# Swapping side chains on a minibinder against DsrH

The target was the sulfur relay protein DsrH from Piscirickettsia, or possibly one domain of it.

Target sequence: MTTLHLIQSSPYQSSALSRCLTQLENQDGILLLENGVYGACNAYSLSTQIHPLSSPCFALRADLTARGITDTDPMITMIDYQAFVDLIAQFDNSLTWS

Starting binder, 88 residues: SIDRNYTAIRVLARGVFATDDPELIRKQLEQMVKLAARINDEQAREIRERIEEILAEDRPPIEDIRERLLRIFEDHEDLFGDFEASLQ

The two are predicted to dock like this:
Amino acid sequence: MTTLHLIQSSPYQSSALSRCLTQLENQDGILLLENGVYGACNAYSLSTQIHPLSSPCFALRADLTARGITDTDPMITMIDYQAFVDLIAQFDNSLTWS
Amino acid sequence: SIDRNYTAIRVLARGVFATDDPELIRKQLEQMVKLAARINDEQAREIRERIEEILAEDRPPIEDIRERLLRIFEDHEDLFGDFEASLQ
């Protein structure tokens, strides 16, 4: 059973992303959305934190654009709403962290 | 029970206001219905049924879809907050 983890809050202002990282399972995914997209900032360096887990990580482009975030971690796959619709369907369930 | 949350539903609803593509809007509504069906909650059932009514109509105008979604989210403000303000 695979889970898409939705991170709704900034790692600079909450522990949502760090808590999620402690509970990731093989083949789970992470989607950063709303203020959670600050986790995609290159300076946050998420790629140094989840490399051992091999979990794919996504960020919603609309939320990145709304916040002026342009310097993103290369491991982050930016997705639009079409890809978001398809992505939710690929996982068995989803959980939100805030 | 499987934890399903209303955040994914809210974000899909934002997407309905971010596009004029009727096919994408229909897919967003369909996914919202699927997500709501996974939530064992009376409010989720009500939301699902109202969105299903929209989906059952033959090509409703996009403006009508958006207005009905605003009404649904307003009726469930305890779950979604002020959804219309969040679109700004």

The site on DsrH included a helix bearing Tyr81, Gln82, Phe84, Val85, Asp86 and Ile88, the nearby Leu33 and Glu34, and the C-terminal strand around Thr96. The binder faced it with its first two helices.

All structures and outcomes here were computed from predicted interfaces, and none was measured. Each mutant was made from, and compared with, the best design up to that point, called the template.

## 1. R14F

This swap in the binder's first helix greatly reduced predicted binding. Arg14 had formed salt bridges with target Glu34 and Asp63 and a hydrogen bond to Tyr81. Phenylalanine can supply neither interaction, which probably explains why the mutant could not be placed reliably on the target.

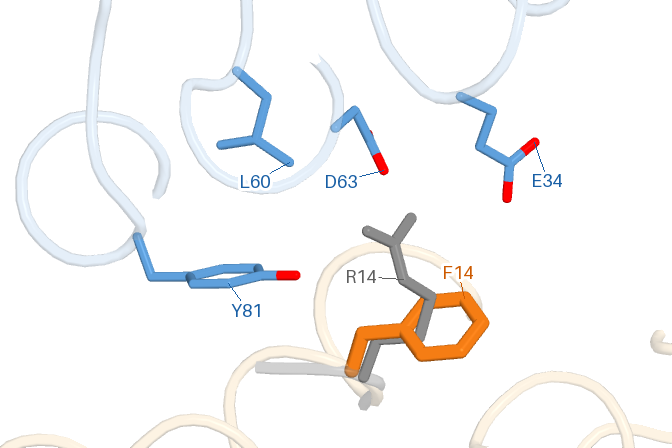
R14F overlaid on the template's pose, with the old side chain gray, the new one orange, and target Glu34, Asp63 and Tyr81 blue. Here and below, any dashes link polar atoms that lie close in one sampled model; some don't hold up in repeat predictions, and the text doesn't count them.

## 2. N5V, A8M, V11E

Predicted binding was sharply reduced, and no credible complex emerged. Binder Asn5 had hydrogen-bonded to target Thr96, Ala8 had grazed the surface, and Val11 had rested against target Leu33, Glu34 and Phe84. Burying a glutamate beside Glu34 was a plausible cause, although the three swaps were not separated.

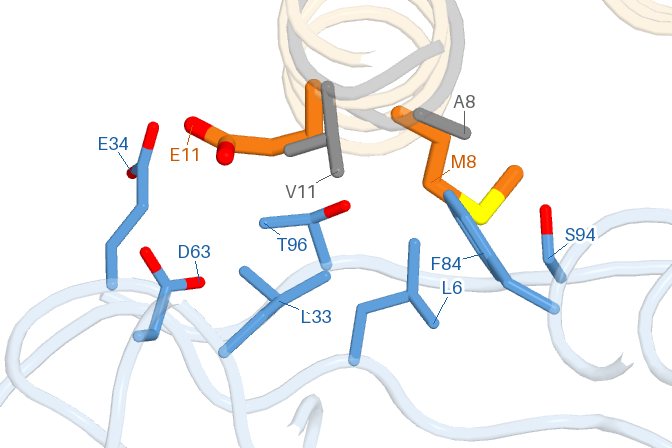
V11E and A8M overlaid on the template's pose, near target Leu33, Glu34 and Phe84.

## 3. K27Y

Tyrosine at this second-helix position reduced predicted binding. Binder Lys27 had only brushed target Gln82 and Val85. The new ring settled against Gln82, but the binder shifted, gaining some contacts while its Thr7 lost a hydrogen bond to target Gln8. The rearrangement apparently cost more than it returned.

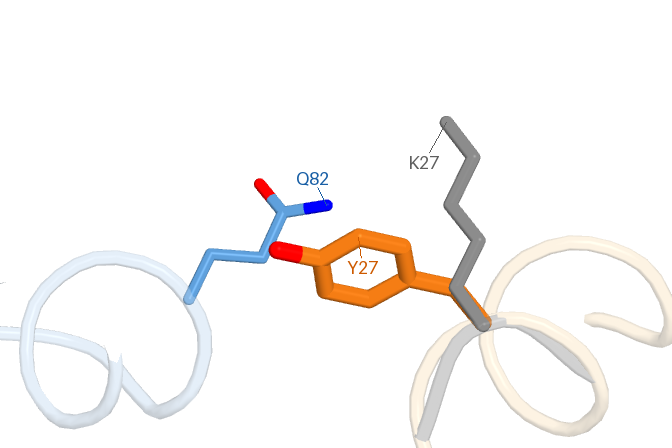
K27Y beside target Gln82, with the template overlaid on the mutant's pose.

## 4. V11I, I39V, E77P

Together these swaps greatly reduced predicted binding and left no dependable pose. Of the replaced binder residues, only Val11 had steadily touched the target. Isoleucine may have crowded that spot, or proline may have disrupted the binder's fourth helix.

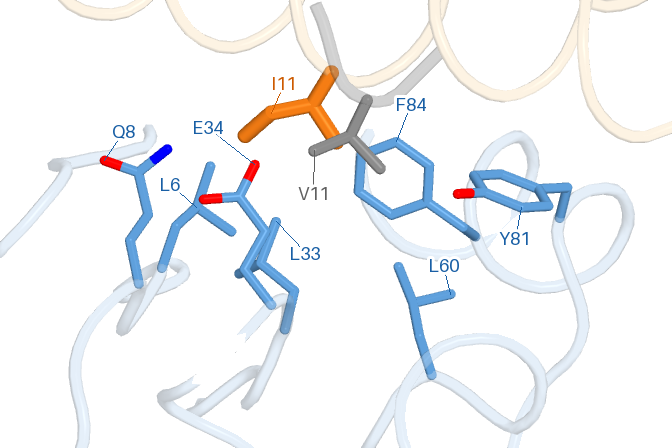
V11I among target Leu33, Glu34, Tyr81 and Phe84.

## 5. Q28F

Predicted binding improved, and this mutant became the template. In the binder's second helix, Gln28 had leaned on target Val85, whereas Phe28 reached both Val85 and Tyr81. An aromatic ring probably suited this hydrophobic patch better than a polar amide. Nearby, binder Lys27 gained a salt bridge with target Asp86.

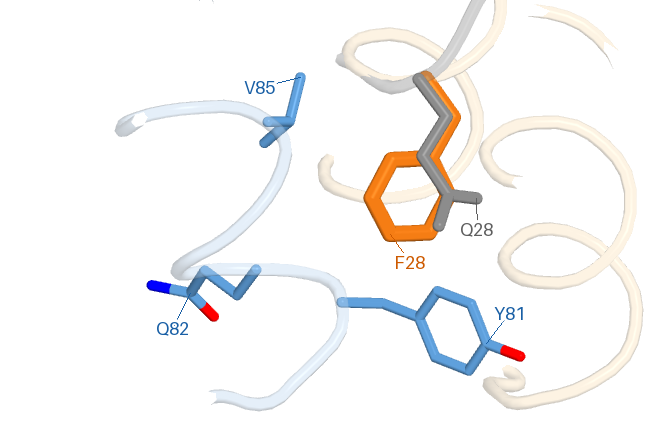
Q28F with target Tyr81, Gln82 and Val85.

## 6. L24Y, E49R

The pair improved predicted binding, and both swaps were kept. Binder Leu24, in the second helix, had touched target Gln82. Tyr24 extended to Val85 and Asp86 and hydrogen-bonded to the latter, as suits a ring with a polar tip. Binder position 49 had no steady contact before or after, making tyrosine the likelier contributor, though it was not tested alone.

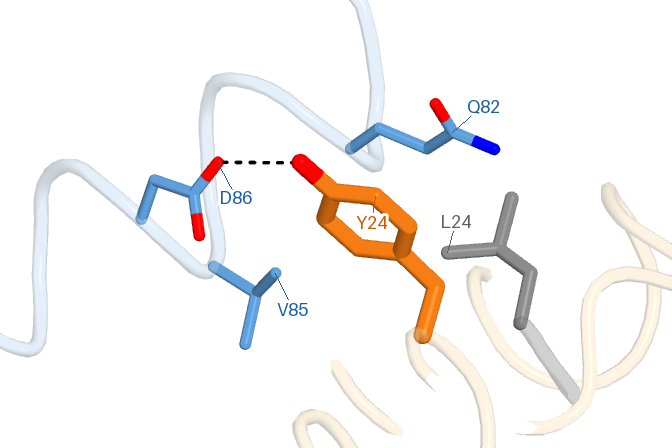
L24Y with target Gln82, Val85 and Asp86.

## 7. T7L, L12D, Y24R

Predicted binding was greatly reduced, with no trustworthy pose. The swaps removed the binder hydroxyls that had bonded to target Gln8 and Asp86. They also put a charge where binder Leu12 had covered target Phe84 and Val85, probably a costly place to bury one. Any of these changes could have contributed.

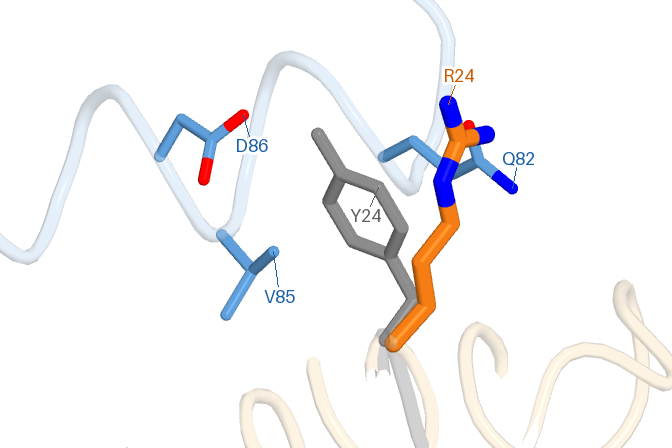
Y24R overlaid on the template's pose, beside target Gln82, Val85 and Asp86.

## 8. N40D, L70F

These swaps left predicted binding essentially unchanged, so the template stayed. Binder position 40 lay in a loop and position 70 in the fourth helix. Neither touched the target consistently in either form, which fitted the neutral result.

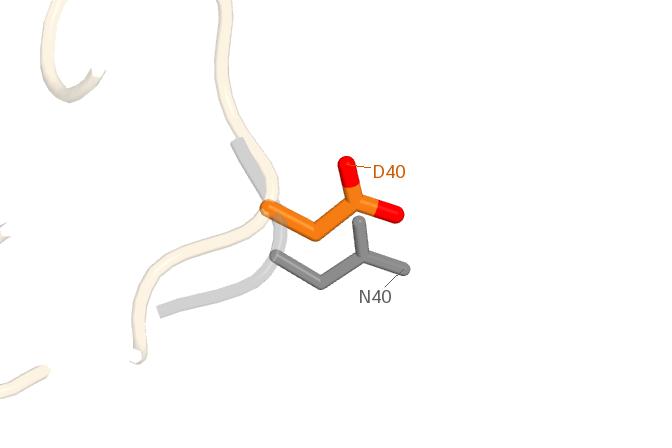
N40D, with no target residue near enough to show.

## 9. S1I, L12I, F28R

This combination reduced predicted binding. Binder Ile12 kept leucine's contacts and added target Tyr81, while Ile1 made no lasting contact. Binder Arg28 still met Tyr81 but lost Val85, perhaps because a charged side chain covered that patch poorly. The whole binder also moved, obscuring the effect of each swap.

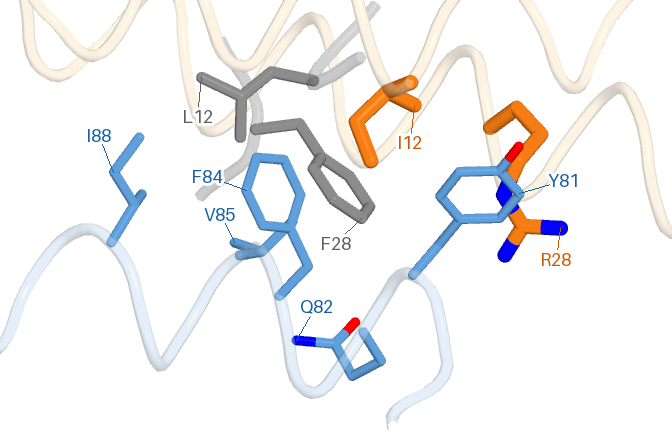
L12I and F28R with target Tyr81, Phe84 and Val85.

## 10. Y24L, F28M

Replacing both rings greatly reduced predicted binding. Binder Leu24 retained target Gln82 but lost Val85 and the hydrogen bond to Asp86. Binder Met28 reached the same residues as phenylalanine, though a flexible chain may have covered them less well than a flat ring.

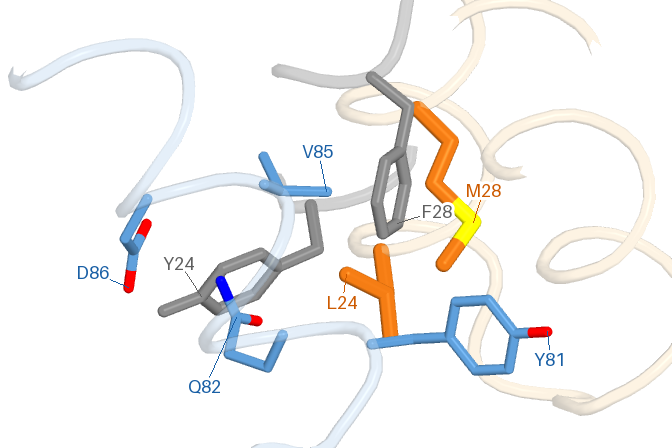
Y24L and F28M with target Tyr81, Gln82, Val85 and Asp86.

## 11. D3Q, R10L, Y24T

A large reduction in predicted binding followed. Binder Gln3 made a backbone hydrogen bond with target Thr96, but binder Leu10 gave up arginine's salt bridge to target Glu34. Binder Thr24 reached only target Gln82 and seemed too short to replace tyrosine across Val85 and Asp86.

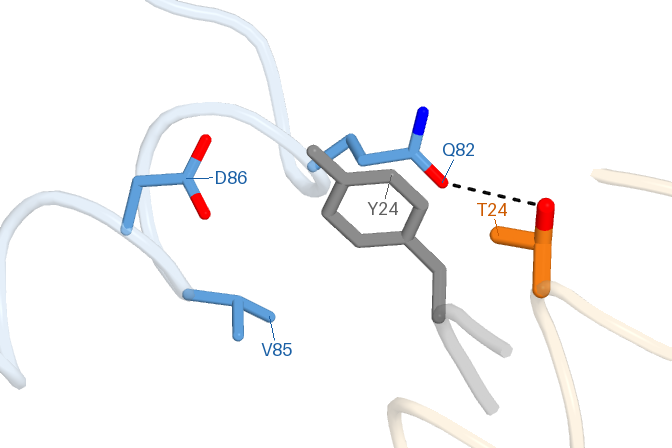
Y24T with target Gln82, Val85 and Asp86.

## 12. K27M

On its own, this swap reduced predicted binding. Binder Met27 lay against target Val85 as lysine had, but could not form the salt bridge with Asp86. Lysine's charged tip therefore appeared useful in this template.

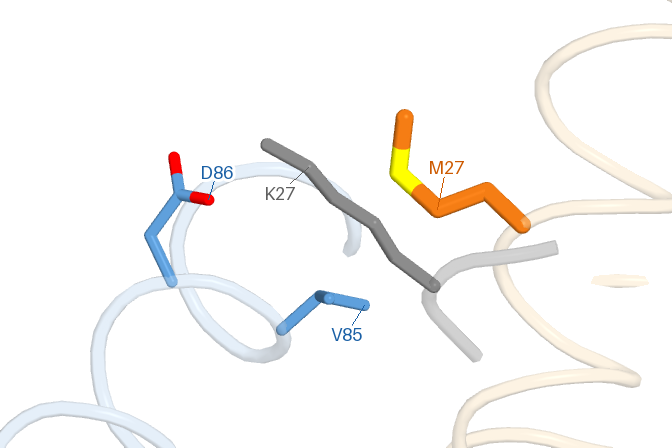
K27M with target Val85 and Asp86.

## 13. R10Q, N40D, F80V

Predicted binding improved, and all three swaps entered the template. Binder Gln10 lost the salt bridge to target Glu34, and binder positions 40 and 80 had no steady contacts before or after, so local contacts did not explain the gain.

Elsewhere, binder Arg4 came to rest on target Leu95, and binder Asn5 gained a hydrogen bond to target Asn93 and a backbone pairing with Ser94. Closer pairing with the target's last strand may have helped, but no single swap could be credited.

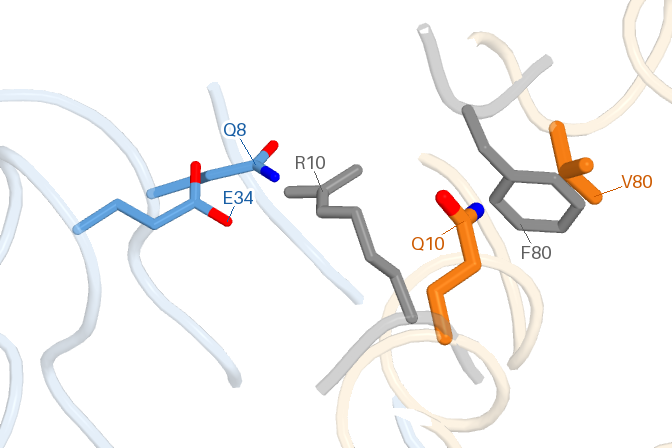
R10Q and F80V, shown with target Gln8 and Glu34.

## 14. D3N, A8S, V11I

This mutant showed greatly reduced predicted binding. Binder Ser8 gained a hydrogen bond to target Thr96, and binder Ile11 traded target Tyr81 for Leu33. However, binder positions 3 and 1 lost their backbone bonds to target Thr96 and Ser98, suggesting that the paired strands had loosened.

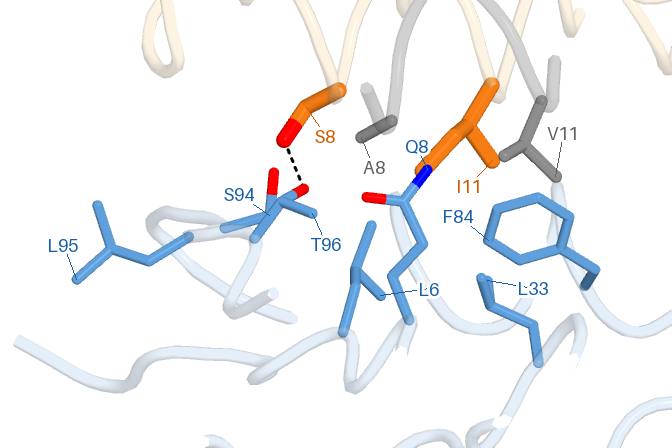
V11I and A8S with target Leu33, Phe84 and Thr96.

## 15. A8L, R14P, F28H

Predicted binding was again sharply reduced. Binder Leu8 touched target Ser94, and binder His28 added a hydrogen bond to the backbone of target Tyr81. Binder Pro14 lost the salt bridge to target Glu34 and probably strained the first helix. The pose changed, and binder Ser1 let go of target Ser98.

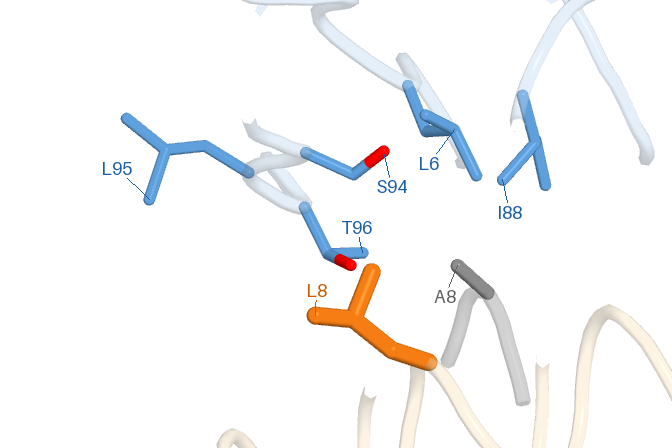
A8L with target Leu6, Ile88, Ser94 and Thr96.

## 16. V11L, E30K, R38Q

Predicted binding stayed about the same, and the swaps were not kept. Binder Leu11 added target Leu33 and Leu60 to valine's contacts, while position 30 stayed off the interface. Binder Gln38 kept arginine's bond to the backbone of target Asp92 but lost Asn93. Gains and losses may have cancelled.

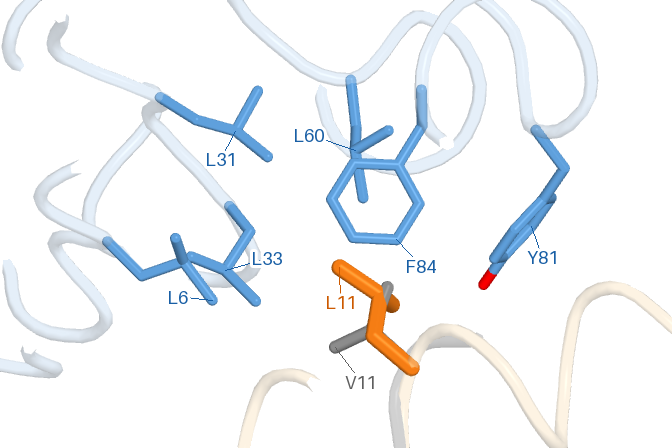
V11L with target Leu33, Leu60, Tyr81 and Phe84.

## 17. T7L, V11M

These first-helix swaps greatly reduced predicted binding. Binder Leu7 added contact with target Gln8, and binder Met11 exchanged target Tyr81 for Leu33 and Glu34. Binder Ser1 and Ile2 lost their hold on target Ser98 and Leu95, so the added bulk may have disturbed the neighboring strand.

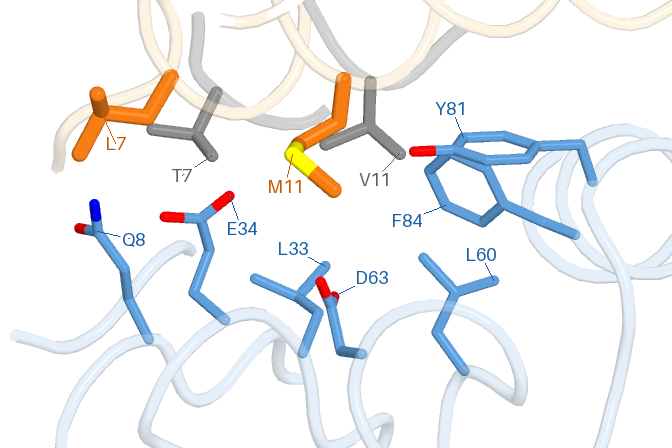
V11M and T7L with target Gln8, Leu33, Glu34 and Phe84.

## 18. D3I, F28W

The result was a large reduction in predicted binding. Binder Trp28 kept phenylalanine's contacts and added target Gln82, but binder Ile3 lost the backbone bond to target Thr96, and other strand contacts disappeared. Weaker pairing was a plausible cause, though an oversized ring could not be excluded.

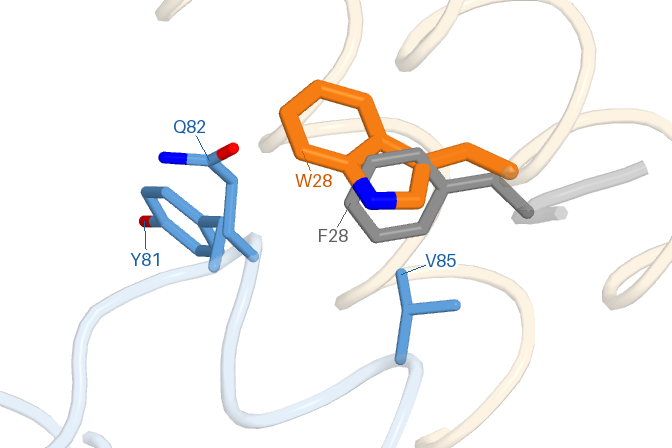
F28W with target Tyr81, Gln82 and Val85.

## The resulting design

Mutant 13 was the best overall, carrying R10Q, L24Y, Q28F, N40D, E49R and F80V. Its predicted binding was greatly improved over the start, and its interface was modelled with confidence.

Final sequence: SIDRNYTAIQVLARGVFATDDPEYIRKFLEQMVKLAARIDDEQAREIRRRIEEILAEDRPPIEDIRERLLRIFEDHEDLVGDFEASLQ

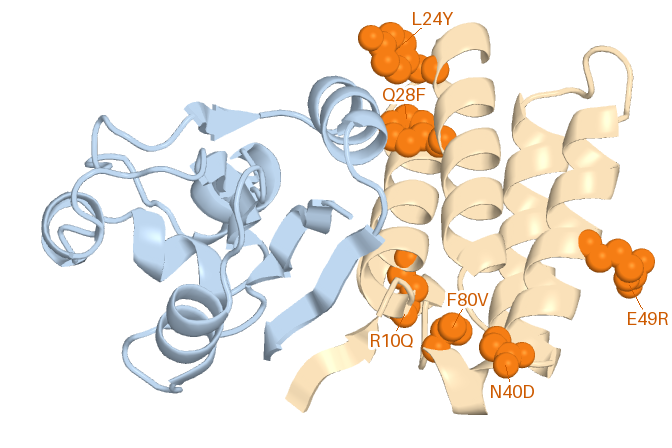
The final complex, with the target pale blue, the binder pale orange and side chains that differ from the start as orange spheres.

## What DsrH wanted from a binder

Against the target helix from Tyr81 to Asp86, the predictions favored aromatic side chains backed by polar bonds. Binder Phe28 covered target Tyr81 and Val85, while binder Tyr24 and Lys27 each combined contact on Val85 with a bond to Asp86. Every mutant that replaced either ring fared worse, though always alongside other swaps.

On the binder's first helix, they favored Arg14 facing target Glu34, and nonpolar Val11 and Leu12 over target Phe84. Leucine appeared tolerable at binder position 11, whereas glutamate, isoleucine and methionine occurred only in poorer combinations. The salt bridge from binder Arg10 was dispensable.

They also favored backbone pairing of binder residues 1, 3 and 5 with target Ser98, Thr96 and Ser94, with small residues retained nearby at binder positions 7 and 8. They argued against charges on the hydrophobic patch, prolines within helices, and extra side-chain contacts gained at the expense of that strand pairing.